The target was an HTH bat-type domain-containing protein from Nitrososphaerota.

Target sequence: MVTEKDESTLLLTFLHNMGYVDEERAVEVGELSAALDLDTERVEEILRRLESDGYVARTRQRGGMVSFYLTGKGVIRVCSIYT

Starting antibody Fv, with heavy (H:) and light (L:) chains each numbered sequentially: VH: EVQLVESGGGLVQPGGSLRLSCAASGFFSYFDRMHWVRQAPGKGLEWVAYIRPDDDRTSYADSVKGRFTISADTSKNTAYLQMNSLRAEDTAVYYCARIDILLYVLKLPDPDYWGQGTLVTVSS VL: DIQMTQSPSSLSASVGDRVTITCRASQSFDFLLAWYQQKPGKAPKLLIYSTSNLQSGVPSRFSGSRSGTDFTLTISSLQPEDFATYYCQQGYYFTRWTFGQGTKVEIK

The two are predicted to dock like this:
């Protein structure tokens, strides 16, 4: 059984490690789901929750695609997992 | 501790078939991914196939597409590689590998496990 | 397809030498790079994953680093047990792995 906490931790950690940490360094949902080998709908669900909690934010890249990046609060959250 | 044991290797003629098994000592989790990797005598490592045991999503190297089929039986903690239309260039030691993508991304210890390999020889 | 170009293909070194091995990825998105050690007749052994993270039980003389699309494995002071073949492995797409062609480290 996969917990929502495990999936959230995976996404937050990936965003941090890949440097997706500001509007100019954001990632599309499709790219994120492909990289992590997770279903896109599930990734969207987790991202919506993380956004609601203030850990990630969305931005619109050129071409109109919605992308996500880790906020400053999100960076702190990732660091606290590893301390 | 997780252990992987490959079996089913042997001598087979070109055009023949062989089924490899990879028995895991532990339960497959949602984050586990199973791979087959082969190594021809004196050569480097070549990735062959992937399966996500949770839903049987698969991927194959171009060199084996249409001839090899990877599968998993989660009730037996076992992955399989069905190899058909075998060729001399398929001669190799075949390893199975298990990776936990959660541990890997989180940089936690022991994200992978490998079996010791099973030899497949395709010769007349 | 992601290509991994590993260099050198072989090298000769003495115990105590500093050894570096490089892999270049064909795409700039590589993050999850692993280094494996393999001795004759044995399965590959994970040394480093996620570019620079040392696997449990691996001596601290091994380190990994990245500069852009170039990934480097360094052995700071080569030991007798380090004579082996080394492979980089790209795992950014968990559904499709790619290995470098290998680097054989031989005694001089």
């Amino acid at each position: 059984m996969v917990t929502e906490k495990d999936e959230s931790t995976l996404l937050l950690t990936f965003l941090h490690n890949m440097g997706y940490v500001d509007e100019e360094r954001a990632v599309e949902v499709g790219e994120l789901s492909a990289a992590l080998d997770l279903d896109t709908e599930r990734v969207e669900e987790i991202l919506r929750r993380l956004e609601s909690d203030g850990y990630v934010a969305r931005t619109r890249q050129r071409g109109g695609m919605v992308s996500f990046y880790l906020t400053g609060k999100g960076v702190i959250r990732v660091c606290s997992i590893y301390t | 501790e997780v252990q992987l044991v490959e079996s089913g290797g042997g001598l087979v003629q070109p055009g023949g078939s062989l089924r490899l098994s990879c028995a895991a000592s532990g339960f497959f989790s949602y984050f586990d991914r199973m791979h087959w990797v082969r190594q021809a005598p004196g050569k480097g490592l070549e990735w062959v196939a992937y399966i996500r045991p949770d839903d049987d999503r698969t991927s194959y190297a171009d060199s084996v597409k249409g001839r090899f089929t990877i599968s998993a039986d989660t009730s037996k903690n076992t992955a399989y590689l069905q190899m058909n239309s075998l060729r001399a260039e398929d001669t190799a030691v075949y390893y199975c590998a298990r990776i936990d993508i959660l541990l890997y991304v989180l940089k936690l210890p022991d994200p992978d496990y490998w079996g010791q390999g099973t030899l497949v020889t395709v010769s007349s | 397809d992601i290509q991994m170009t590993q260099s050198p293909s072989s090298l000769s070194a003495s115990v105590g030498d500093r050894v570096t091995i490089t892999c270049r990825a064909s795409q700039s998105f590589d993050f999850l790079l692993a280094w494996y050690q393999q001795k004759p007749g044995k399965a590959p052994k994970l040394l480093i994953y996620s570019t620079s993270n040392l696997q449990s039980g691996v001596p601290s003389r091994f380190s990994g680093s990245r500069s852009g699309t170039d990934f480097t494995l360094t052995i700071s002071s080569l030991q007798p047990e380090d004579f082996a073949t080394y492979y980089c492995q790209q795992g950014y797409y968990f559904t499709r792995w790619t290995f470098g062609q290998g680097t054989k480290v031989e005694i001089k």

All structures and outcomes here were computed predictions, and none was confirmed by experiment.

The first mutant was H:Y30K/H:I101M. H:Y30 in CDR-H1 lay against target V2 and L38, while H:I101 in CDR-H3 only grazed target L10 and L36. Set against the starting Fv, its predicted binding was inferior. It could not be placed reliably on the target, so the cause was unclear, and the starting Fv remained the working design.

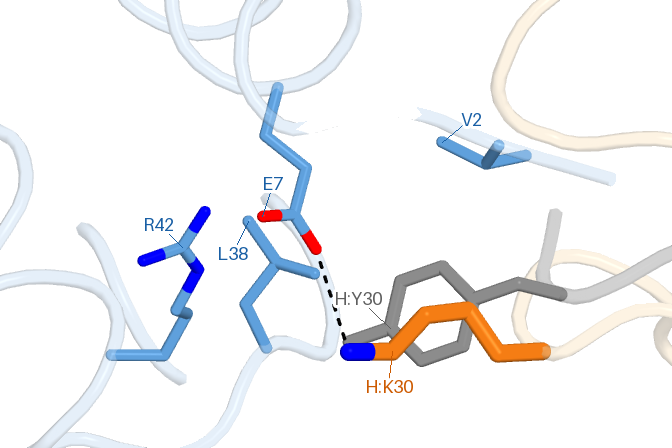
H:Y30K near target V2, E7, L38 and R42, with the old side chain gray, the new one orange and target residues blue. Dashes in these pictures mark polar contacts in a single prediction; the description keeps to bonds found in a majority of the models.

H:F31W enlarged a CDR-H1 ring that rested on target V2, D6 and L10. The mutant was predicted to underperform the working design. Its pose was too uncertain to show how the bulkier indole fitted.

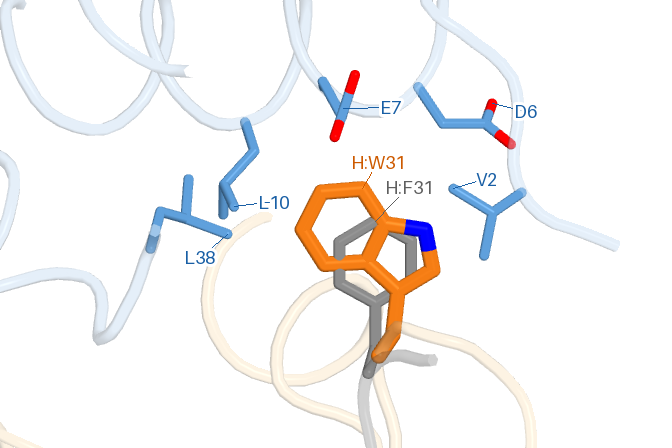
H:F31W beside target V2, D6, E7 and L10.

H:R33Q replaced a CDR-H1 arginine that formed a salt bridge with target D37 and hydrogen-bonded to its backbone. Versus the working design, it bound worse in the prediction. No dependable pose emerged, but the shorter, neutral glutamine was probably a poorer partner for this acidic loop.

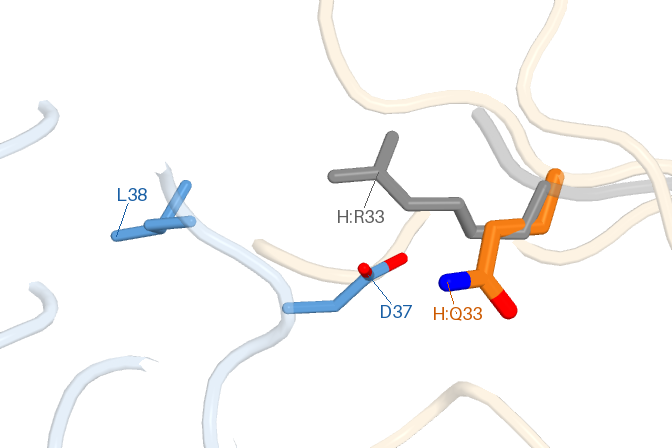
H:R33Q laid onto the earlier design's pose, with target D37 and L38.

L:F94D put a carboxylate in CDR-L3 where a ring had leaned on target L36. The modelled interaction lost strength against the working design. The new contacts were unresolved, though losing a hydrophobic contact and adding negative charge near target D37 could both have hurt.

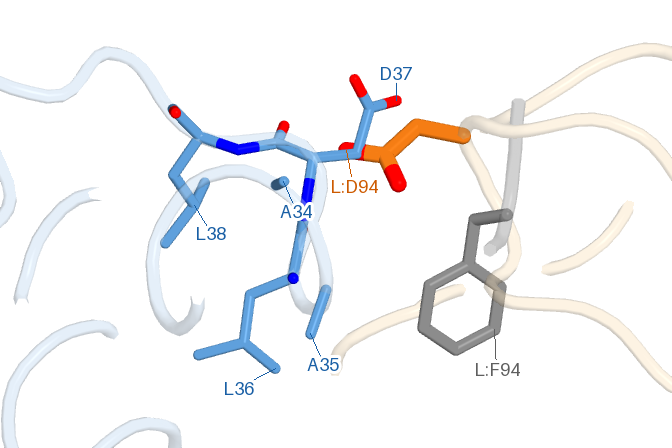
L:F94D overlaid on the earlier pose, near target A35, L36 and D37.

H:Y30F/H:L106V removed the hydroxyl from the tyrosine beside target V2 and L38 and shortened a CDR-H3 leucine. That leucine touched target T9 and T13, and its backbone hydrogen-bonded to target Y82. In the model, the pair appeared to leave the Fv worse at binding. Without a trustworthy pose, neither replacement could be singled out.

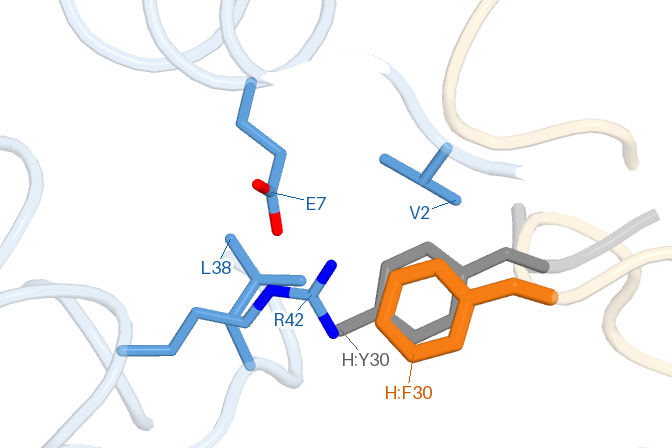
H:Y30F superimposed on the earlier pose, with target V2, E7, L38 and R42.

H:Y30F/L:Y92S combined the same change beside target V2 and L38 with one at a CDR-L3 tyrosine that hydrogen-bonded to target E31. Compared with the working design, its computed binding was inferior. Its placement was uncertain. Serine may have been too short to reach target E31, but that replacement was not tested alone.

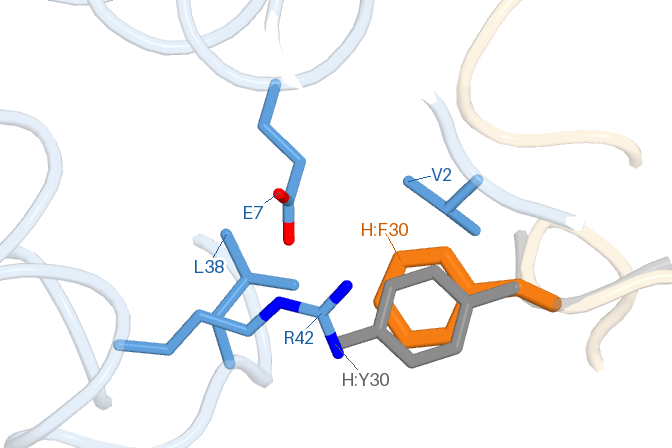
H:Y30F laid onto the earlier pose, among target V2, E7, L38 and R42.

H:L106F/L:F31M altered the leucine at target T9, T13 and Y82, along with a CDR-L1 ring lying on target M18. On assessment, the mutant was expected to underperform the working design. Both side chains stayed hydrophobic, so shape may have mattered, but there was no reliable structure to check.

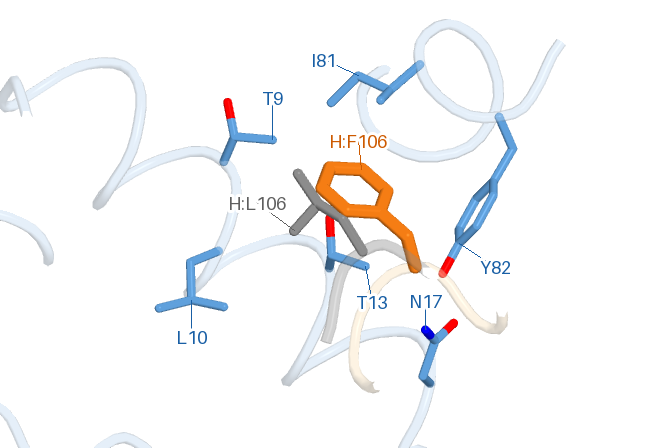
H:L106F with target T9, T13, I81 and Y82.

H:R33Y/H:L106M changed the arginine paired with target D37 and, again, the leucine at target T9, T13 and Y82. Relative to the working design, it was predicted to bind worse, and its binding mode was left undetermined. Loss of the positive charge was a plausible cause, as with H:R33Q, although the methionine could also have contributed.

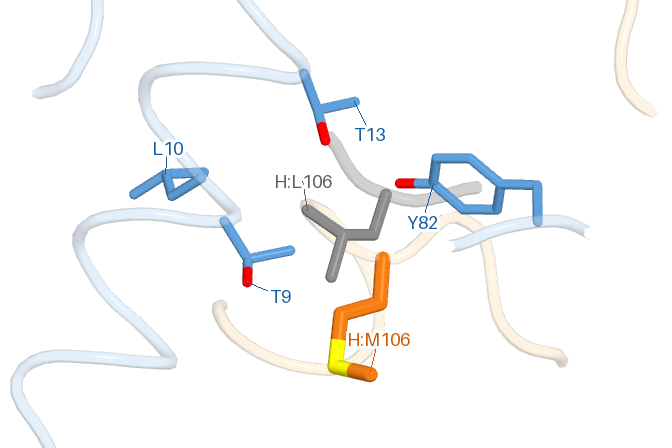
H:L106M overlaid on the earlier pose, with target T9, L10, T13 and Y82.

L:F31E/L:T95N replaced the ring on target M18 and a CDR-L3 threonine that touched target D37. The modelled interaction gained a great deal of strength, and this mutant became the working design.

L:E31 still lay against target M18, and L:N95 against target D37. Elsewhere, H:R57 settled against target D37 and L:Y92 gained a hydrogen bond to target Y20, while H:R33 lost its salt bridge to target D37. The asparagine amide may have suited the acidic loop and helped the Fv seat better, but the contacts did not explain so large a gain or separate the two replacements.

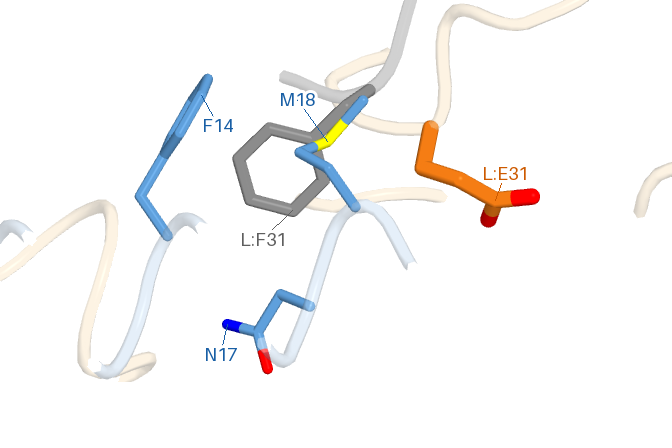
L:F31E beside target F14, N17 and M18.

H:L102Y/L:T51A changed a CDR-H3 leucine on target D6 and L10, and a CDR-L2 threonine with no consistent target contact. The mutant was predicted to outperform the working design and took its place.

H:Y102 spread over target K5, D6 and T9, while L:A51 stayed out of the interface. Target K5 also gained a salt bridge from H:D100 and a contact from H:F31. H:Y30 hydrogen-bonded to target E7, and both CDR-H1 rings left target V2. Tyrosine, a broad ring with a polar tip, plausibly suited this charged patch better than leucine, though an indirect effect of L:T51A could not be excluded.

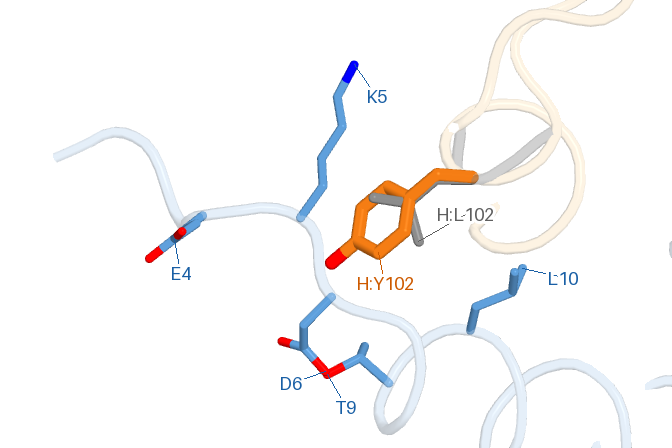
H:L102Y with target K5, D6, T9 and L10.

H:R52K/H:Y102W replaced that tyrosine on target K5, D6 and T9, together with a CDR-H2 arginine that hydrogen-bonded to the backbone of target D37 and formed a salt bridge with target D39. Versus the working design, it bound far worse in the model.

H:K52 merely brushed target D37 and L38, and H:W102 lay on target K5, T9 and L10. H:Y30 lost target L38, and H:F31 lost target E7 and L10. Lysine kept the charge but apparently could not reproduce arginine's reach and hydrogen bonding. The larger indole may also have displaced CDR-H1.

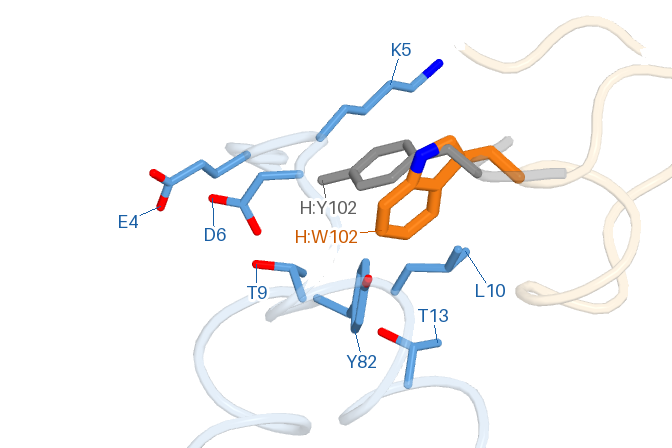
H:Y102W among target K5, D6, T9, L10 and T13.

H:F31W was tried on the updated Fv, where the phenylalanine touched target K5, D6, E7 and L10. The predicted interaction kept about the strength of the working design, which was retained. Tryptophan held target K5, D6 and E7 but not L10, while H:I101 lost target L10 and H:Y30 lost target L38. The extra bulk helped in neither background, and its cost seemed to depend on the surrounding interface.

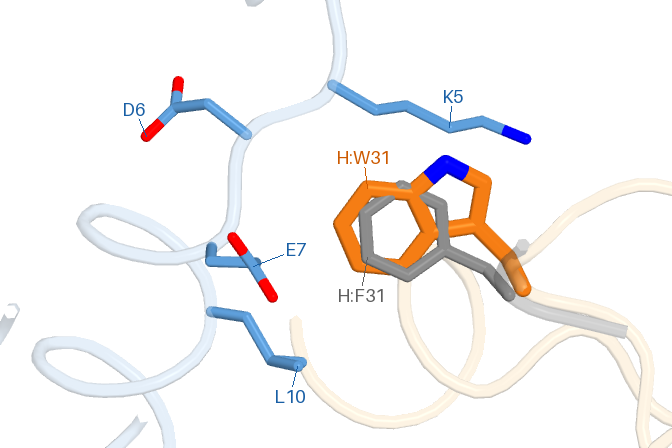
H:F31W next to target K5, D6, E7 and L10.

H:L103S/H:V105F made two changes in CDR-H3. H:L103 touched target K5, and H:V105 sat among target L10, T13 and F14, with its backbone hydrogen-bonded to target N17. In the model, the pair appeared to leave the Fv far worse at binding than the working design.

H:S103 made no lasting contact. H:F105 touched target L10, F14 and L36, giving up T13 and the bond to N17. Contacts also shifted at target D37, where H:R33 gained a salt bridge and H:R57 lost one. The ring was probably too large for valine's place against the helix, although losing the leucine may have added to the damage.

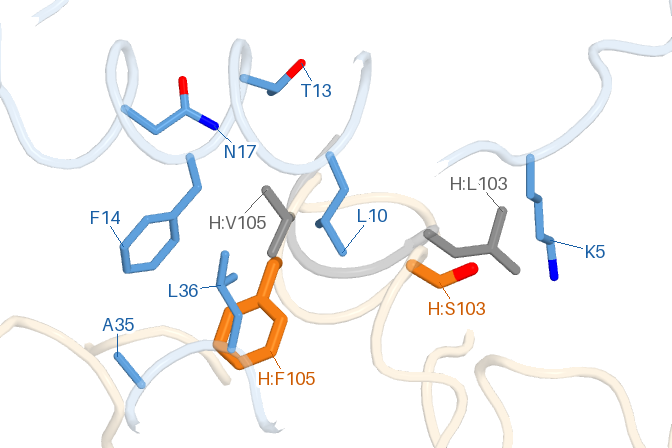
H:V105F and H:L103S with target K5, L10, T13, F14, N17 and L36.

L:E31F restored the original phenylalanine where glutamate only skimmed target N17 and M18. Set against the working design, its predicted binding was superior, and it was carried forward.

The ring covered target F14, N17 and M18, a largely hydrophobic patch that likely suited it better than a carboxylate. This suggested that L:T95N had driven the gain of L:F31E/L:T95N, though the background had changed in between. A successful pair can evidently carry an unhelpful replacement along with it.

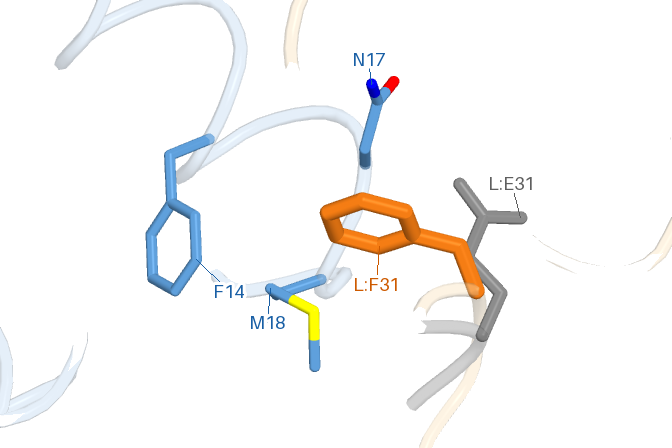
L:E31F beside target F14, N17 and M18.

L:F94L replaced the ring on target L36, at a position that also shared a backbone-to-backbone hydrogen bond with target A35. The mutant was computed to underperform the working design.

Leucine kept both interactions, so the local contacts did not explain the drop. Farther away, H:K107 gained target N17, but H:Y30 lost target L38, H:I101 lost target L10, and H:R33 lost its bond to the backbone of target L36. The full ring may have helped set the angle of the Fv on the target.

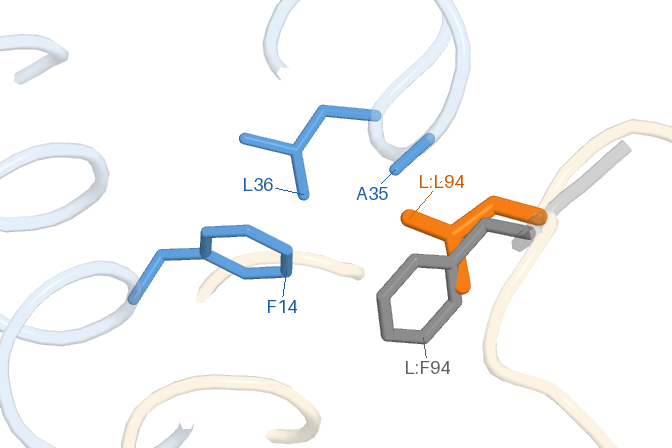
L:F94L with target F14, A35 and L36.

H:F31Y/H:V105T introduced hydroxyls at the ring on target K5, D6, E7 and L10 and at the valine on target L10, T13 and F14. Versus the working design, it was expected to bind worse.

H:Y31 hydrogen-bonded to the backbone of target E7. H:T105 kept its backbone bond to target N17 but lost target L10, and neighboring H:L106 lost target T9. Threonine is close to valine in shape, so its polarity may have been unwelcome at this hydrophobic spot, though the two effects were not separated.

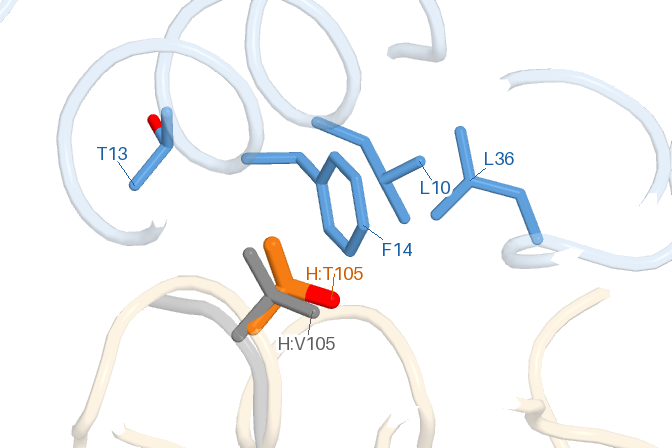
H:V105T among target L10, T13, F14 and L36.

H:Y30E/L:Y93G removed two tyrosines. H:Y30 hydrogen-bonded to target E7 and touched L38, while L:Y93 in CDR-L3 hydrogen-bonded to target E31 and lay over A34 and A35. In the model, the pair appeared to leave binding about the same, and the working design was kept.

H:E30 sat near the like charge of target E7, and L:G93 scarcely reached the target. Meanwhile, H:R33 and H:R52 gained salt bridges to target D37 as H:R57 lost its own, and H:L106 picked up target L10. These shifts may have offset the losses, or the tyrosines may have contributed less than their contacts implied.

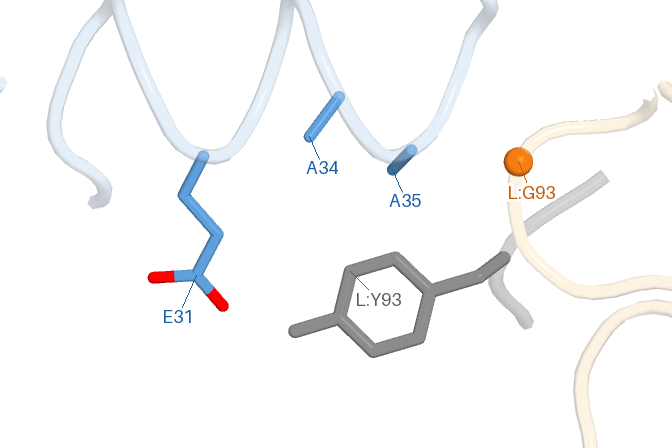
L:Y93G near target E31, A34 and A35.

The best design overall carried H:L102Y/L:T51A/L:T95N, with L:F31 back as it began. It had a confidently modelled interface and was predicted to bind far better than the starting Fv.

Final sequence: VH: EVQLVESGGGLVQPGGSLRLSCAASGFFSYFDRMHWVRQAPGKGLEWVAYIRPDDDRTSYADSVKGRFTISADTSKNTAYLQMNSLRAEDTAVYYCARIDIYLYVLKLPDPDYWGQGTLVTVSS VL: DIQMTQSPSSLSASVGDRVTITCRASQSFDFLLAWYQQKPGKAPKLLIYSASNLQSGVPSRFSGSRSGTDFTLTISSLQPEDFATYYCQQGYYFNRWTFGQGTKVEIK

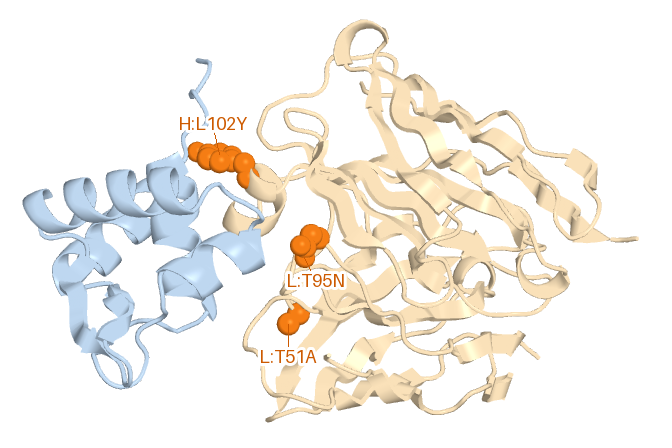
The whole final complex, with the target pale blue, the binder pale orange and side chains that differ from the start as orange spheres.

Taken together, the predictions favored polar partners for the acidic loop at target D37 and well-fitted nonpolar side chains on the nearby helices. The loop was held by H:R33, H:Y50, H:R52, H:R57 and L:N95, with the arginines supplying hydrogen bonds as well as charge. The helical face from target T9 to M18 suited compact H:V105, aliphatic H:L106 and aromatic L:F31. Target L36 favored the ring of L:F94, and L:Y92 reached target Y20 and E31. Around target K5 and D6, the preferred design placed the rings of H:F31 and H:Y102, with H:D100 pairing with the lysine.

Single replacements argued against glutamine at H:33, acids at L:31 or L:94, and leucine at L:94, while tryptophan at H:31 offered no predicted benefit. With less certainty, because the replacements came in pairs, the predictions also disfavored lysine at H:52, tryptophan at H:102, a bulky or polar residue at H:105, serine at L:92, and valine, phenylalanine or methionine at H:106.